Mutations in a nanobody against an Actinomycetes SEC-C motif-containing protein

Target (possibly a single domain of the protein): MHRGEETAETAVRLMRSRFSAFAVEDEAYLLATWHPATRPERIGFDDGTRWTRLEVVRTEGGGPEDDRGLVEFRAHYLAGTEPGEMHEVSRFVRHDGRWVYVRGKVS

Starting nanobody, numbered sequentially like the target: QVQLQESGGGLVQAGGSLRLSCAASGSTLRPYRMGWYRQAPGKQRELVAVIDNGRIKYADSVKGRFTISRDNAKNTVYLQMDSLRPEDTAVYYCNAKVNYFSNEEYWGQGTQVTVSS

The predicted pose of the binder on its target:
């Protein structure tokens, strides 16, 4: 998915590919799959954080025939040797025929 | 959810020094960027100093007088302000960016720095 030649069919697939891109620090892929209206100028990668596992909790929409989708997930990481997790509900939309990330609410 | 708490502001005479502190709490995930902005009455908020993954940038107006530093173990950023001038009078705001996939940005409530002549 993050080779850049094919687009994700669903919001969940895009979310999983973006998680992988964060884990390998693929900034170009992350920016290319970010909605232009919310896209940051750059993405900071903390070299002290290792993303280890993505747990999809639920989805709303985001299927092959949808224009919008929500993905709720927990992402697990190591900050040095200390385990941590974060929780987010991410919003995705179809923009120019492709799924893109818009914004999330971290909790 | 990250919360930022500034401290160290106050009233100081021109030529004096202050040290501002800002602690980030509410998450074990370390902000990749922390820094300071300021806003004087009637002016736009402006960057003072930032550390972004170890890269430091200062506004031209404070170079040589202010020093930013960071204690990653405490998730705390400091601003040492020396040779203060009346023009440095402003509310100073802590800023942090955290990589939560949403690239979240957080602001403190601000601390007043007043430099009298």
């Amino acid at each position: 998915m993050h080779r850049g030649e094919e687009t994700a069919e669903t919001a969940v697939r895009l979310m999983r590919s973006r998680f992988s891109a964060f884990a390998v620090e693929d900034e170009a892929y992350l920016l290319a799959t970010w909605h232009p209206a919310t896209r940051p100028e750059r993405i900071g990668f903390d070299d002290g954080t290792r993303w280890t596992r993505l747990e999809v909790v639920r989805t709303e929409g985001g299927g092959p025939e949808d224009d919008r989708g929500l993905v709720e997930f927990r992402a697990h990481y190591l900050a040095g040797t200390e385990p941590g997790e974060m929780h987010e509900v991410s919003r995705f939309v179809r923009h120019d025929g492709r799924w893109v990330y818009v914004r999330g609410k971290v909790s | 959810q990250v919360q930022l708490q500034e401290s160290g502001g106050g009233l100081v005479q021109a030529g004096g020094s202050l040290r501002l502190s800002c602690a980030a709490s509410g998450s074990t995930l370390r902000p990749y960027r922390m820094g300071w902005y300021r806003q004087a009455p009637g002016k736009q908020r402006e960057l003072v100093a930032v550390i972004d993954n170890g890269r430091i940038k200062y506004a031209d107006s404070v170079k040589g007088r202010f020093t930013i530093s960071r204690d990653n173990a405490k998730n705390t950023v400091y601003l040492q302000m020396d040779s203060l001038r009346p023009e440095d009078t402003a509310v100073y705001y802590c800023n942090a960016k955290v990589n939560y996939f949403s690239n979240e940005e957080y602001w403190g409530q601000g601390t007043q720095v007043t430099v009298s002549s």

Nothing here is measured; all structures and outcomes are computed predictions.

Trial 1. Due to S102W, the predicted interaction is severely undermined. In the starting design, the first incumbent, Ser102 of CDR3 lies against target Gly104. The variant cannot be placed reliably, which suggests that this spot has no room for an indole ring.

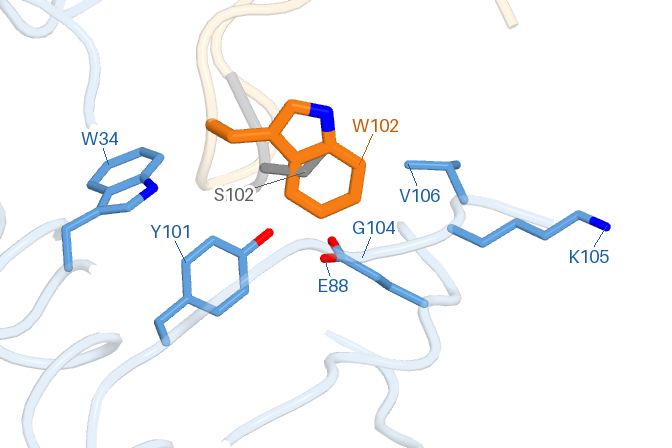
S102W near target Trp34, Glu88 and Gly104, with the old side chain gray, the new one orange and target residues blue. These views use one predicted model apiece and draw its polar contacts as dashes; the description keeps to bonds found in a majority of the models.

Trial 2. The mutations are L29H, Y32L and F101M. Predicted outcome: loss of affinity. In the incumbent, CDR1 rests Leu29 on target Thr49, Trp51 and Tyr77, and Tyr32 on target Gly44. Binder Phe101 sits among target Phe19, Phe22, Trp51, Phe73, Ala75 and Met86, a hydrophobic pocket that flexible methionine may fill less well. The variant's pose is uncertain, and no single mutation can be blamed.

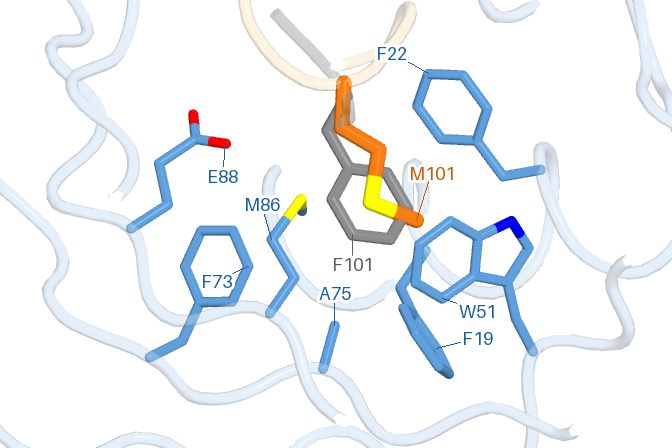
F101M with target Phe19, Phe22, Trp51, Phe73 and Met86.

Trial 3. Following Y100V, F101I and N103W, the nanobody is predicted to bind more weakly. Its Tyr100 originally touches target Met86 and Val106, and its Asn103 target Trp34 and Pro40. No dependable pose emerges. Replacing two CDR3 rings with smaller branched side chains plausibly costs packing, although the added tryptophan could also be responsible.

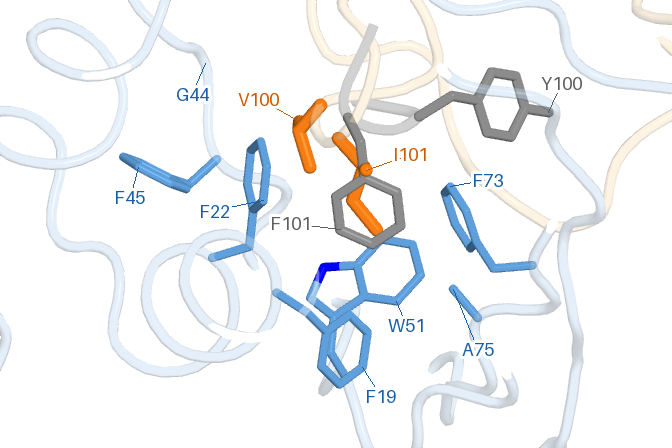
F101I and Y100V with target Phe19, Phe22, Phe45 and Trp51.

Trial 4. Carrying R33K, R55S and V98F, the nanobody is probably a stronger binder than the incumbent. None of these positions, in CDR1, CDR2 and CDR3 respectively, touches the target consistently before or after. The new contacts arise elsewhere: binder Asn99 hydrogen-bonds to the backbone of target Arg42, binder Phe101 reaches target Met15, and binder Ser102 hydrogen-bonds to target Glu88. The mutations may help seat CDR3 indirectly, but their contributions cannot be separated. All three are carried forward.

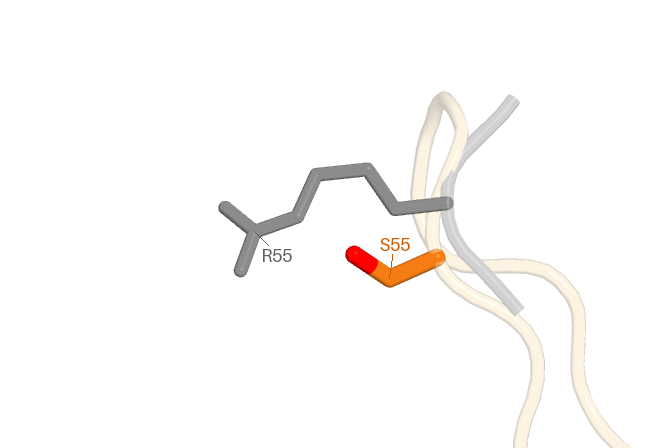
R55S, with no target residue near enough to be drawn.

Trial 5. S27F yields a nanobody predicted to grip the target far more firmly than the incumbent. Ser27 of CDR1 only grazes target Tyr77, and Phe27 has no consistent target contact, but the pose shifts. Binder Thr28 loses its hydrogen bond to Tyr77, and binder Leu29 leaves target Trp51 and Tyr77. Binder Arg30 now lies against target Tyr77 and Ala79 and hydrogen-bonds to the backbone of target Pro83. The ring's own contacts do not explain the gain, which may come from rearranging CDR1. This variant becomes the incumbent.

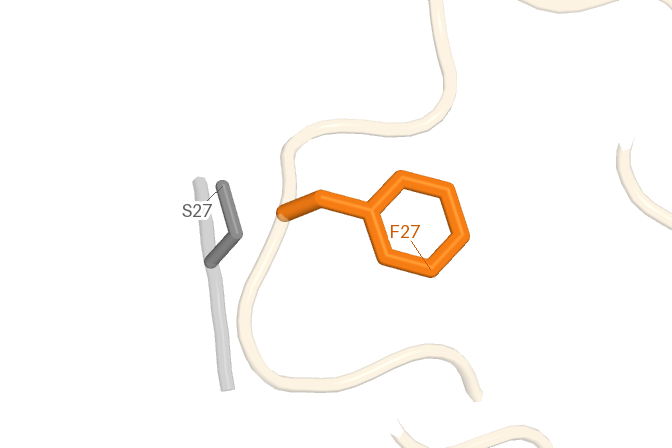
S27F, with the old binder laid onto the new pose and no target residue close enough to show.

Trial 6. Due to D52R, S55F and N99V, the modelled interaction is badly undermined. Asp52 of CDR2 sits against target Asp46 and Asp47 despite their like charge, hydrogen-bonding to the Asp47 backbone. Arg52 instead forms a salt bridge with Asp46 and a hydrogen bond to target Thr49. However, binder Ser55 had bonded to Asp47, and binder Asn99 to Asp46 and the backbone of target Gly44; their nonpolar replacements only brush the target. Binder Arg30 and Lys33 also lose packing. The better charge match apparently cannot offset these losses, though it is not tested alone.

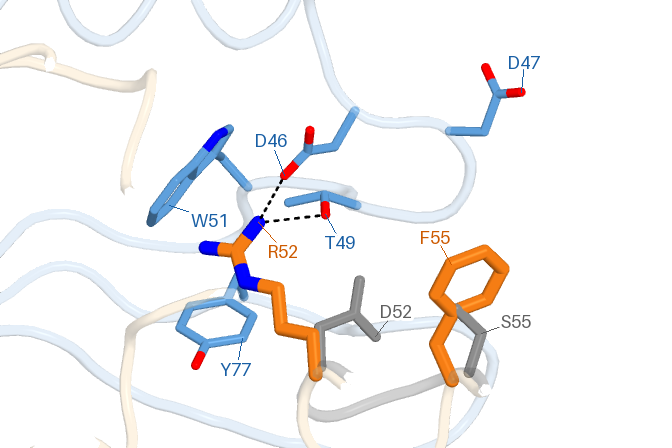
D52R and S55F near target Asp46, Asp47 and Thr49, with the old binder laid onto the new pose.

Trial 7. The mutation is Y32K. Predicted outcome: a large loss of affinity. Binder Tyr32 makes only glancing contact with target Asp46 and Val106. Lys32 forms a salt bridge with Asp46, hydrogen-bonds to target Thr49 and lies against target Trp51, Tyr77 and Met86. The pose shifts, giving binder Lys33 a salt bridge to Asp46 as well but removing binder Arg30 from target Tyr77, Ala79 and Pro83. The added contacts may be outweighed by this displacement, or by the cost of placing a charge among hydrophobic residues.

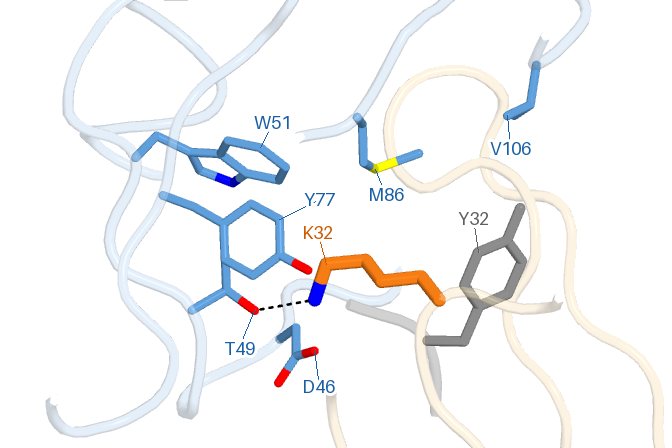
Y32K with target Asp46, Thr49, Trp51, Tyr77 and Met86.

Trial 8. Following F98Y, the nanobody is expected to bind much more weakly. In the incumbent, Phe98 of CDR3 now lies on target Trp51, Met86 and Val106. Adding one hydroxyl leaves the pose unresolved, perhaps because this nonpolar patch offers it neither space nor a hydrogen-bond partner.

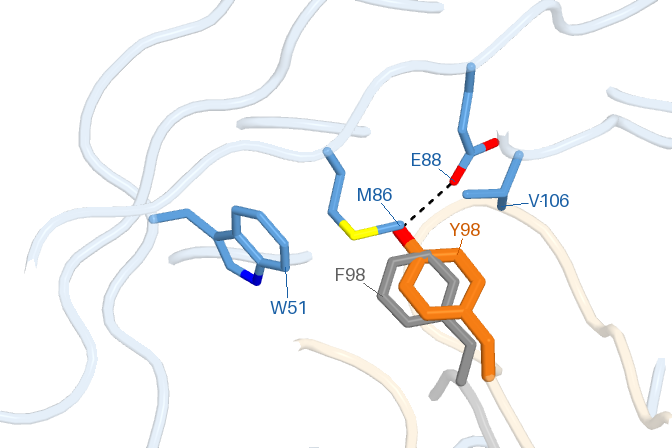
F98Y with target Trp51, Met86, Glu88 and Val106.

Trial 9. Carrying R30S, the nanobody is probably a stronger binder than the incumbent. Binder Arg30 gives up its packing on target Tyr77 and Ala79 and its bond to the backbone of target Pro83, while Ser30 hydrogen-bonds directly to Tyr77. A short polar side chain may cost less to immobilize than a long, flexible arginine. R30S is retained.

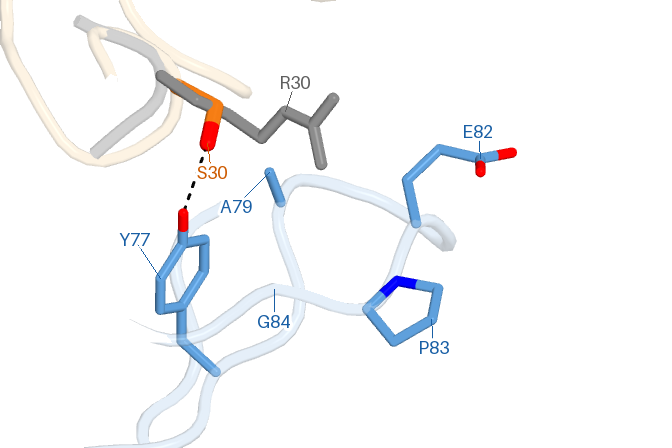
R30S with target Tyr77, Ala79 and Pro83.

Trial 10. N53A, S102I and E104Q yield a nanobody predicted to grip the target far less firmly than the incumbent. Binder Asn53 hydrogen-bonds to target Thr49 and, backbone to backbone, to target Asp47. Binder Ser102 bonds to target Glu88 through both backbone and side chain, whereas binder Glu104 hardly reaches the target. The variant has no reliable placement. Removal of the polar side chains at 53 and 102 is a likely cause.

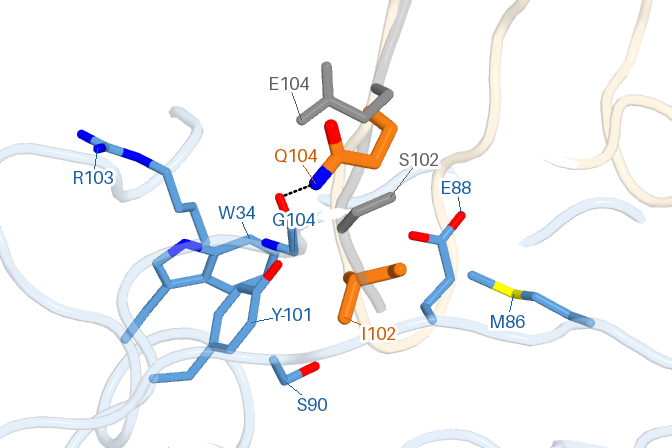
S102I and E104Q near target Glu88, Tyr101 and Gly104.

Trial 11. Due to S30A, N99Y and S102G, the computed interaction is strongly undermined. Together these remove the binder side chains that hydrogen-bond to target Tyr77, Gly44, Asp46 and Glu88, and glycine may also loosen CDR3. The resulting pose is too uncertain to show which loss matters most.

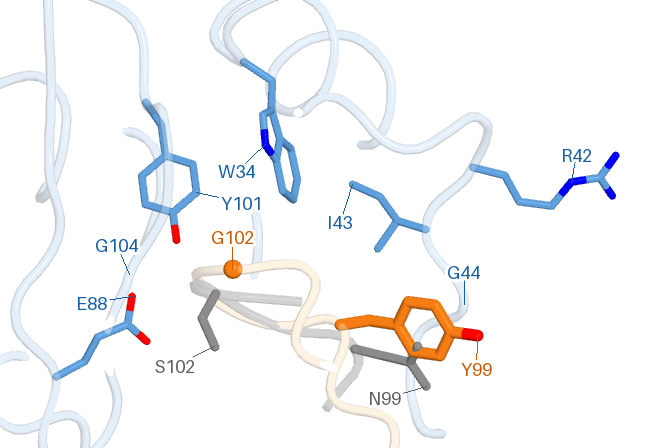
N99Y and S102G near target Gly44, Glu88 and Gly104.

Trial 12. The mutation is S55V. Predicted outcome: a large loss of affinity. Ser55 of CDR2 touches and hydrogen-bonds to target Asp47, and with valine no trustworthy pose is found. A branched hydrocarbon cannot donate that bond and is probably a poor neighbor for the carboxylate.

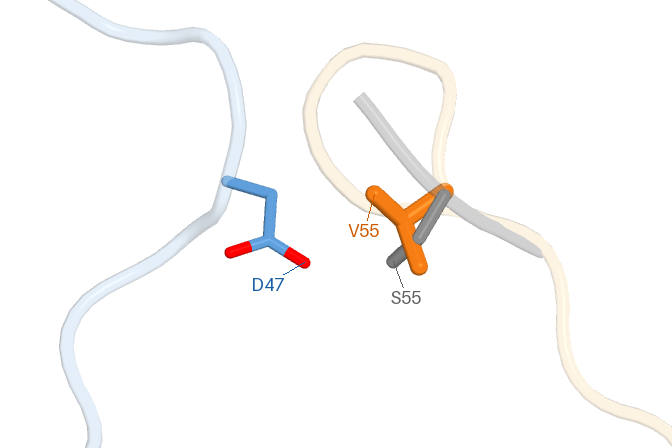
S55V beside target Asp47, with the variant laid onto the earlier design's pose.

Trial 13. Following G26Q, K33R and G54A, the nanobody is predicted to bind more weakly. Binder position 26 loses its faint contact with target Val106. Binder Lys33 rests on target Asp46, whereas Arg33 only skims it and target Phe45. Binder Ala54 keeps the glycine's backbone bond to target Asp47 and adds packing there, but binder Asp52 loses its packing on Asp46 and its bond to the Asp47 backbone. Extra bulk at 33 or 54 may disturb the fit against this acidic loop.

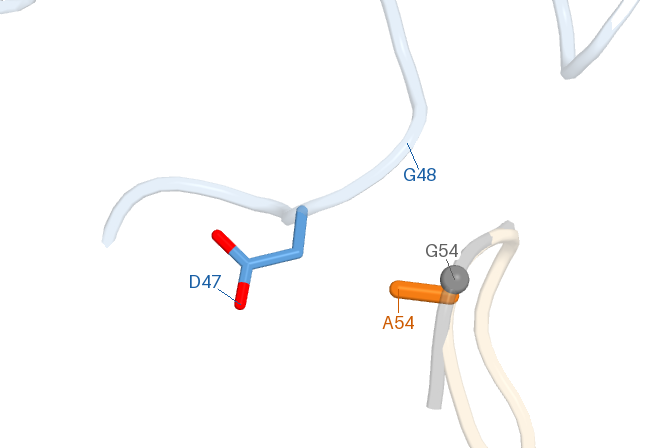
G54A with target Asp47 and Gly48.

Trial 14. Carrying N53Q, the nanobody is probably a much weaker binder than the incumbent. Like the asparagine, binder Gln53 lies on target Gly48 and Ala79, but the hydrogen bonds to target Thr49 and the Asp47 backbone disappear. Binder Ser55 also loses packing on Asp47, and binder Ser102 a bond to target Glu88. One extra methylene seems enough to misalign CDR2.

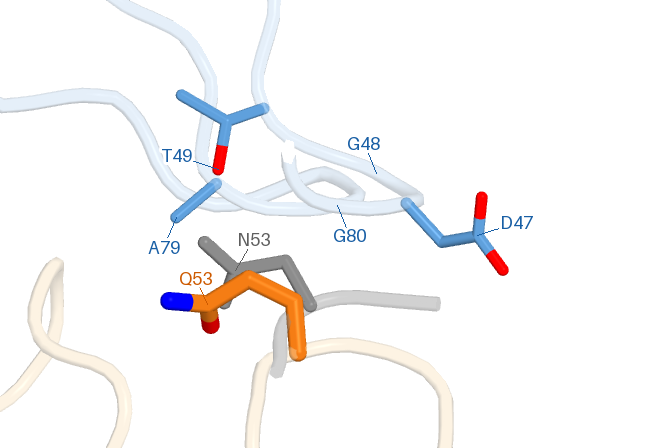
N53Q with target Asp47, Gly48, Thr49 and Ala79.

Trial 15. G26E, N53I and Y100F yield a nanobody expected to grip the target far less firmly than the incumbent. Binder Tyr100 by now lies against target Phe22, Phe45, Asp46 and Trp51 and hydrogen-bonds to the Asp46 backbone. The variant cannot be positioned with confidence. Losing this hydroxyl and the Asn53 amide could explain the result, though the new charge at the marginal binder position 26 may contribute.

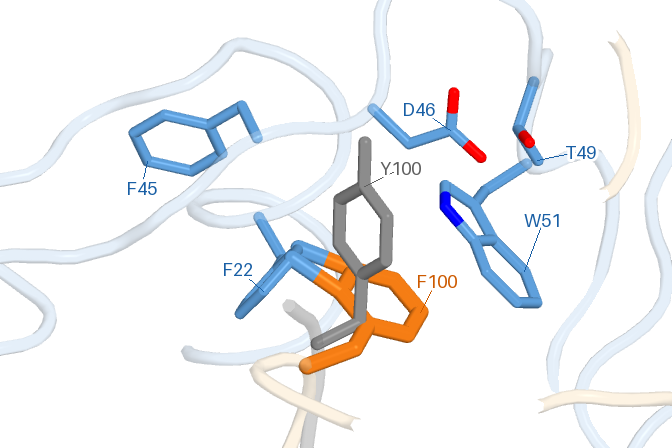
Y100F with target Phe22, Phe45, Asp46 and Trp51.

Trial 16. Due to S55L, Y100F and F101W, the predicted interaction is heavily undermined, and no clear pose remains. The first two mutations remove hydroxyls that bond to target Asp47 and Asp46. The third enlarges binder Phe101, which already fits the hydrophobic pocket and makes a backbone hydrogen bond to target Tyr101. Tryptophan may be too large, but its effect is not isolated.

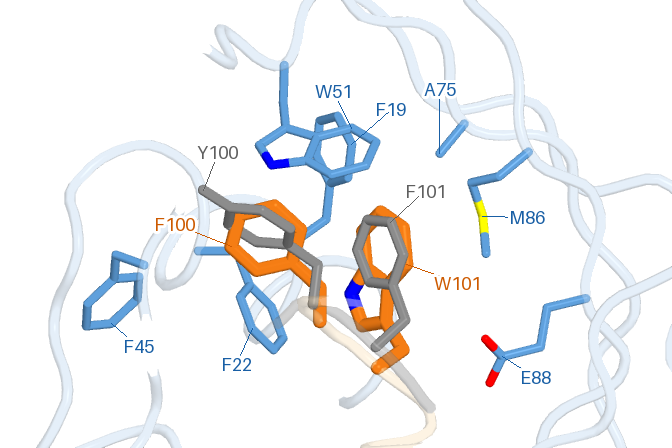
F101W and Y100F with target Phe19, Phe22, Phe45, Trp51 and Met86.

Trial 17. The mutation is N103Q. Predicted outcome: a large loss of affinity. Binder Gln103 keeps the asparagine's packing on target Trp34 and Pro40. Binder Phe98 and Glu104 gain contact with target Val106, while binder Ser55 loses packing on target Asp47. These modest changes do not account for the size of the loss.

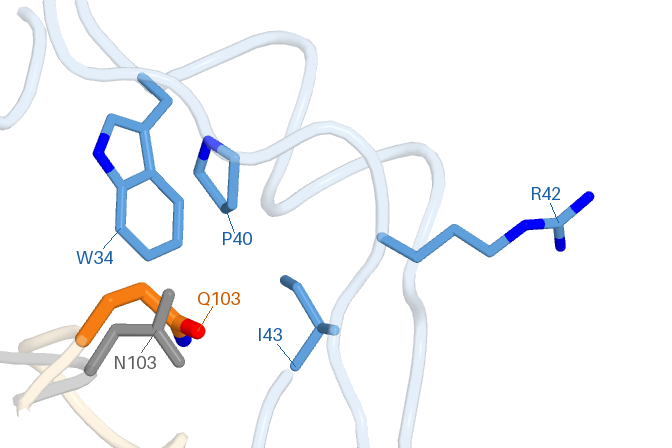
N103Q with target Trp34, Pro40, Arg42 and Ile43.

Trial 18. Following N99H, the nanobody is predicted to bind much more weakly. Binder Asn99 lies on target Gly44 and hydrogen-bonds to its backbone and to target Asp46. With histidine, the pose is indeterminate. Although polar, the bulkier ring probably cannot reproduce the geometry of the amide's two bonds.

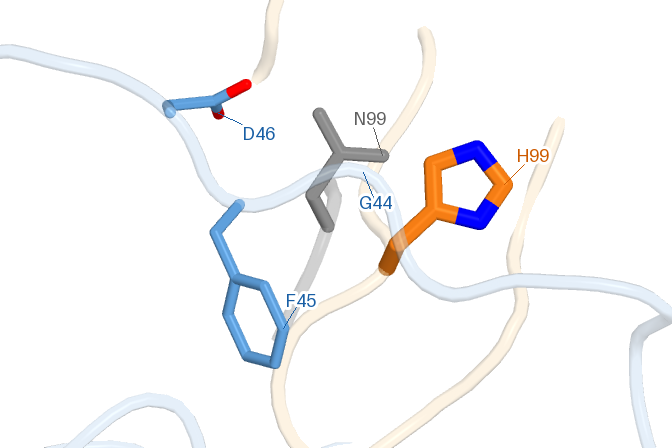
N99H with target Gly44, Phe45 and Asp46.

The best design is that of trial 9, carrying S27F, R30S, R33K, R55S and V98F. Its interface is modelled with confidence, and it is predicted to bind far better than the starting nanobody.

Final sequence: QVQLQESGGGLVQAGGSLRLSCAASGFTLSPYKMGWYRQAPGKQRELVAVIDNGSIKYADSVKGRFTISRDNAKNTVYLQMDSLRPEDTAVYYCNAKFNYFSNEEYWGQGTQVTVSS

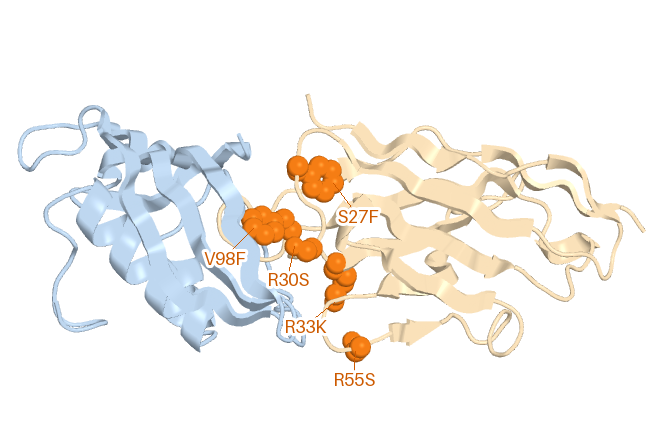
The final complex, with the target pale blue, the binder pale orange and side chains that differ from the start as orange spheres.

The predictions favor an aromatic core in CDR3: Phe101 in the pocket around target Phe19, Phe22, Trp51 and Phe73, Phe98 on target Trp51 and Met86, and Tyr100 bonding to the backbone of target Asp46. Positions 100 and 101 change only alongside other mutations, so their preferences are less certain.

Around this core, the predictions favor short polar side chains. Binder Asn53, Ser55 and Asn99 engage the target stretch from Gly44 to Thr49, binder Ser102 bonds to target Glu88, binder Ser30 bonds to target Tyr77, and binder Asn103 rests on target Trp34 and Pro40. Binder Phe27 is also favored despite lacking a steady contact. The predictions argue against lengthening the asparagines at 53 and 103, adding bulk at 99 or 102, making 55 hydrophobic, or putting a hydroxyl on Phe98. Neither variant that gains a salt bridge to target Asp46 is predicted to improve, so preserving the close hydrogen-bonded fit appears more useful than simply matching the loop's charge.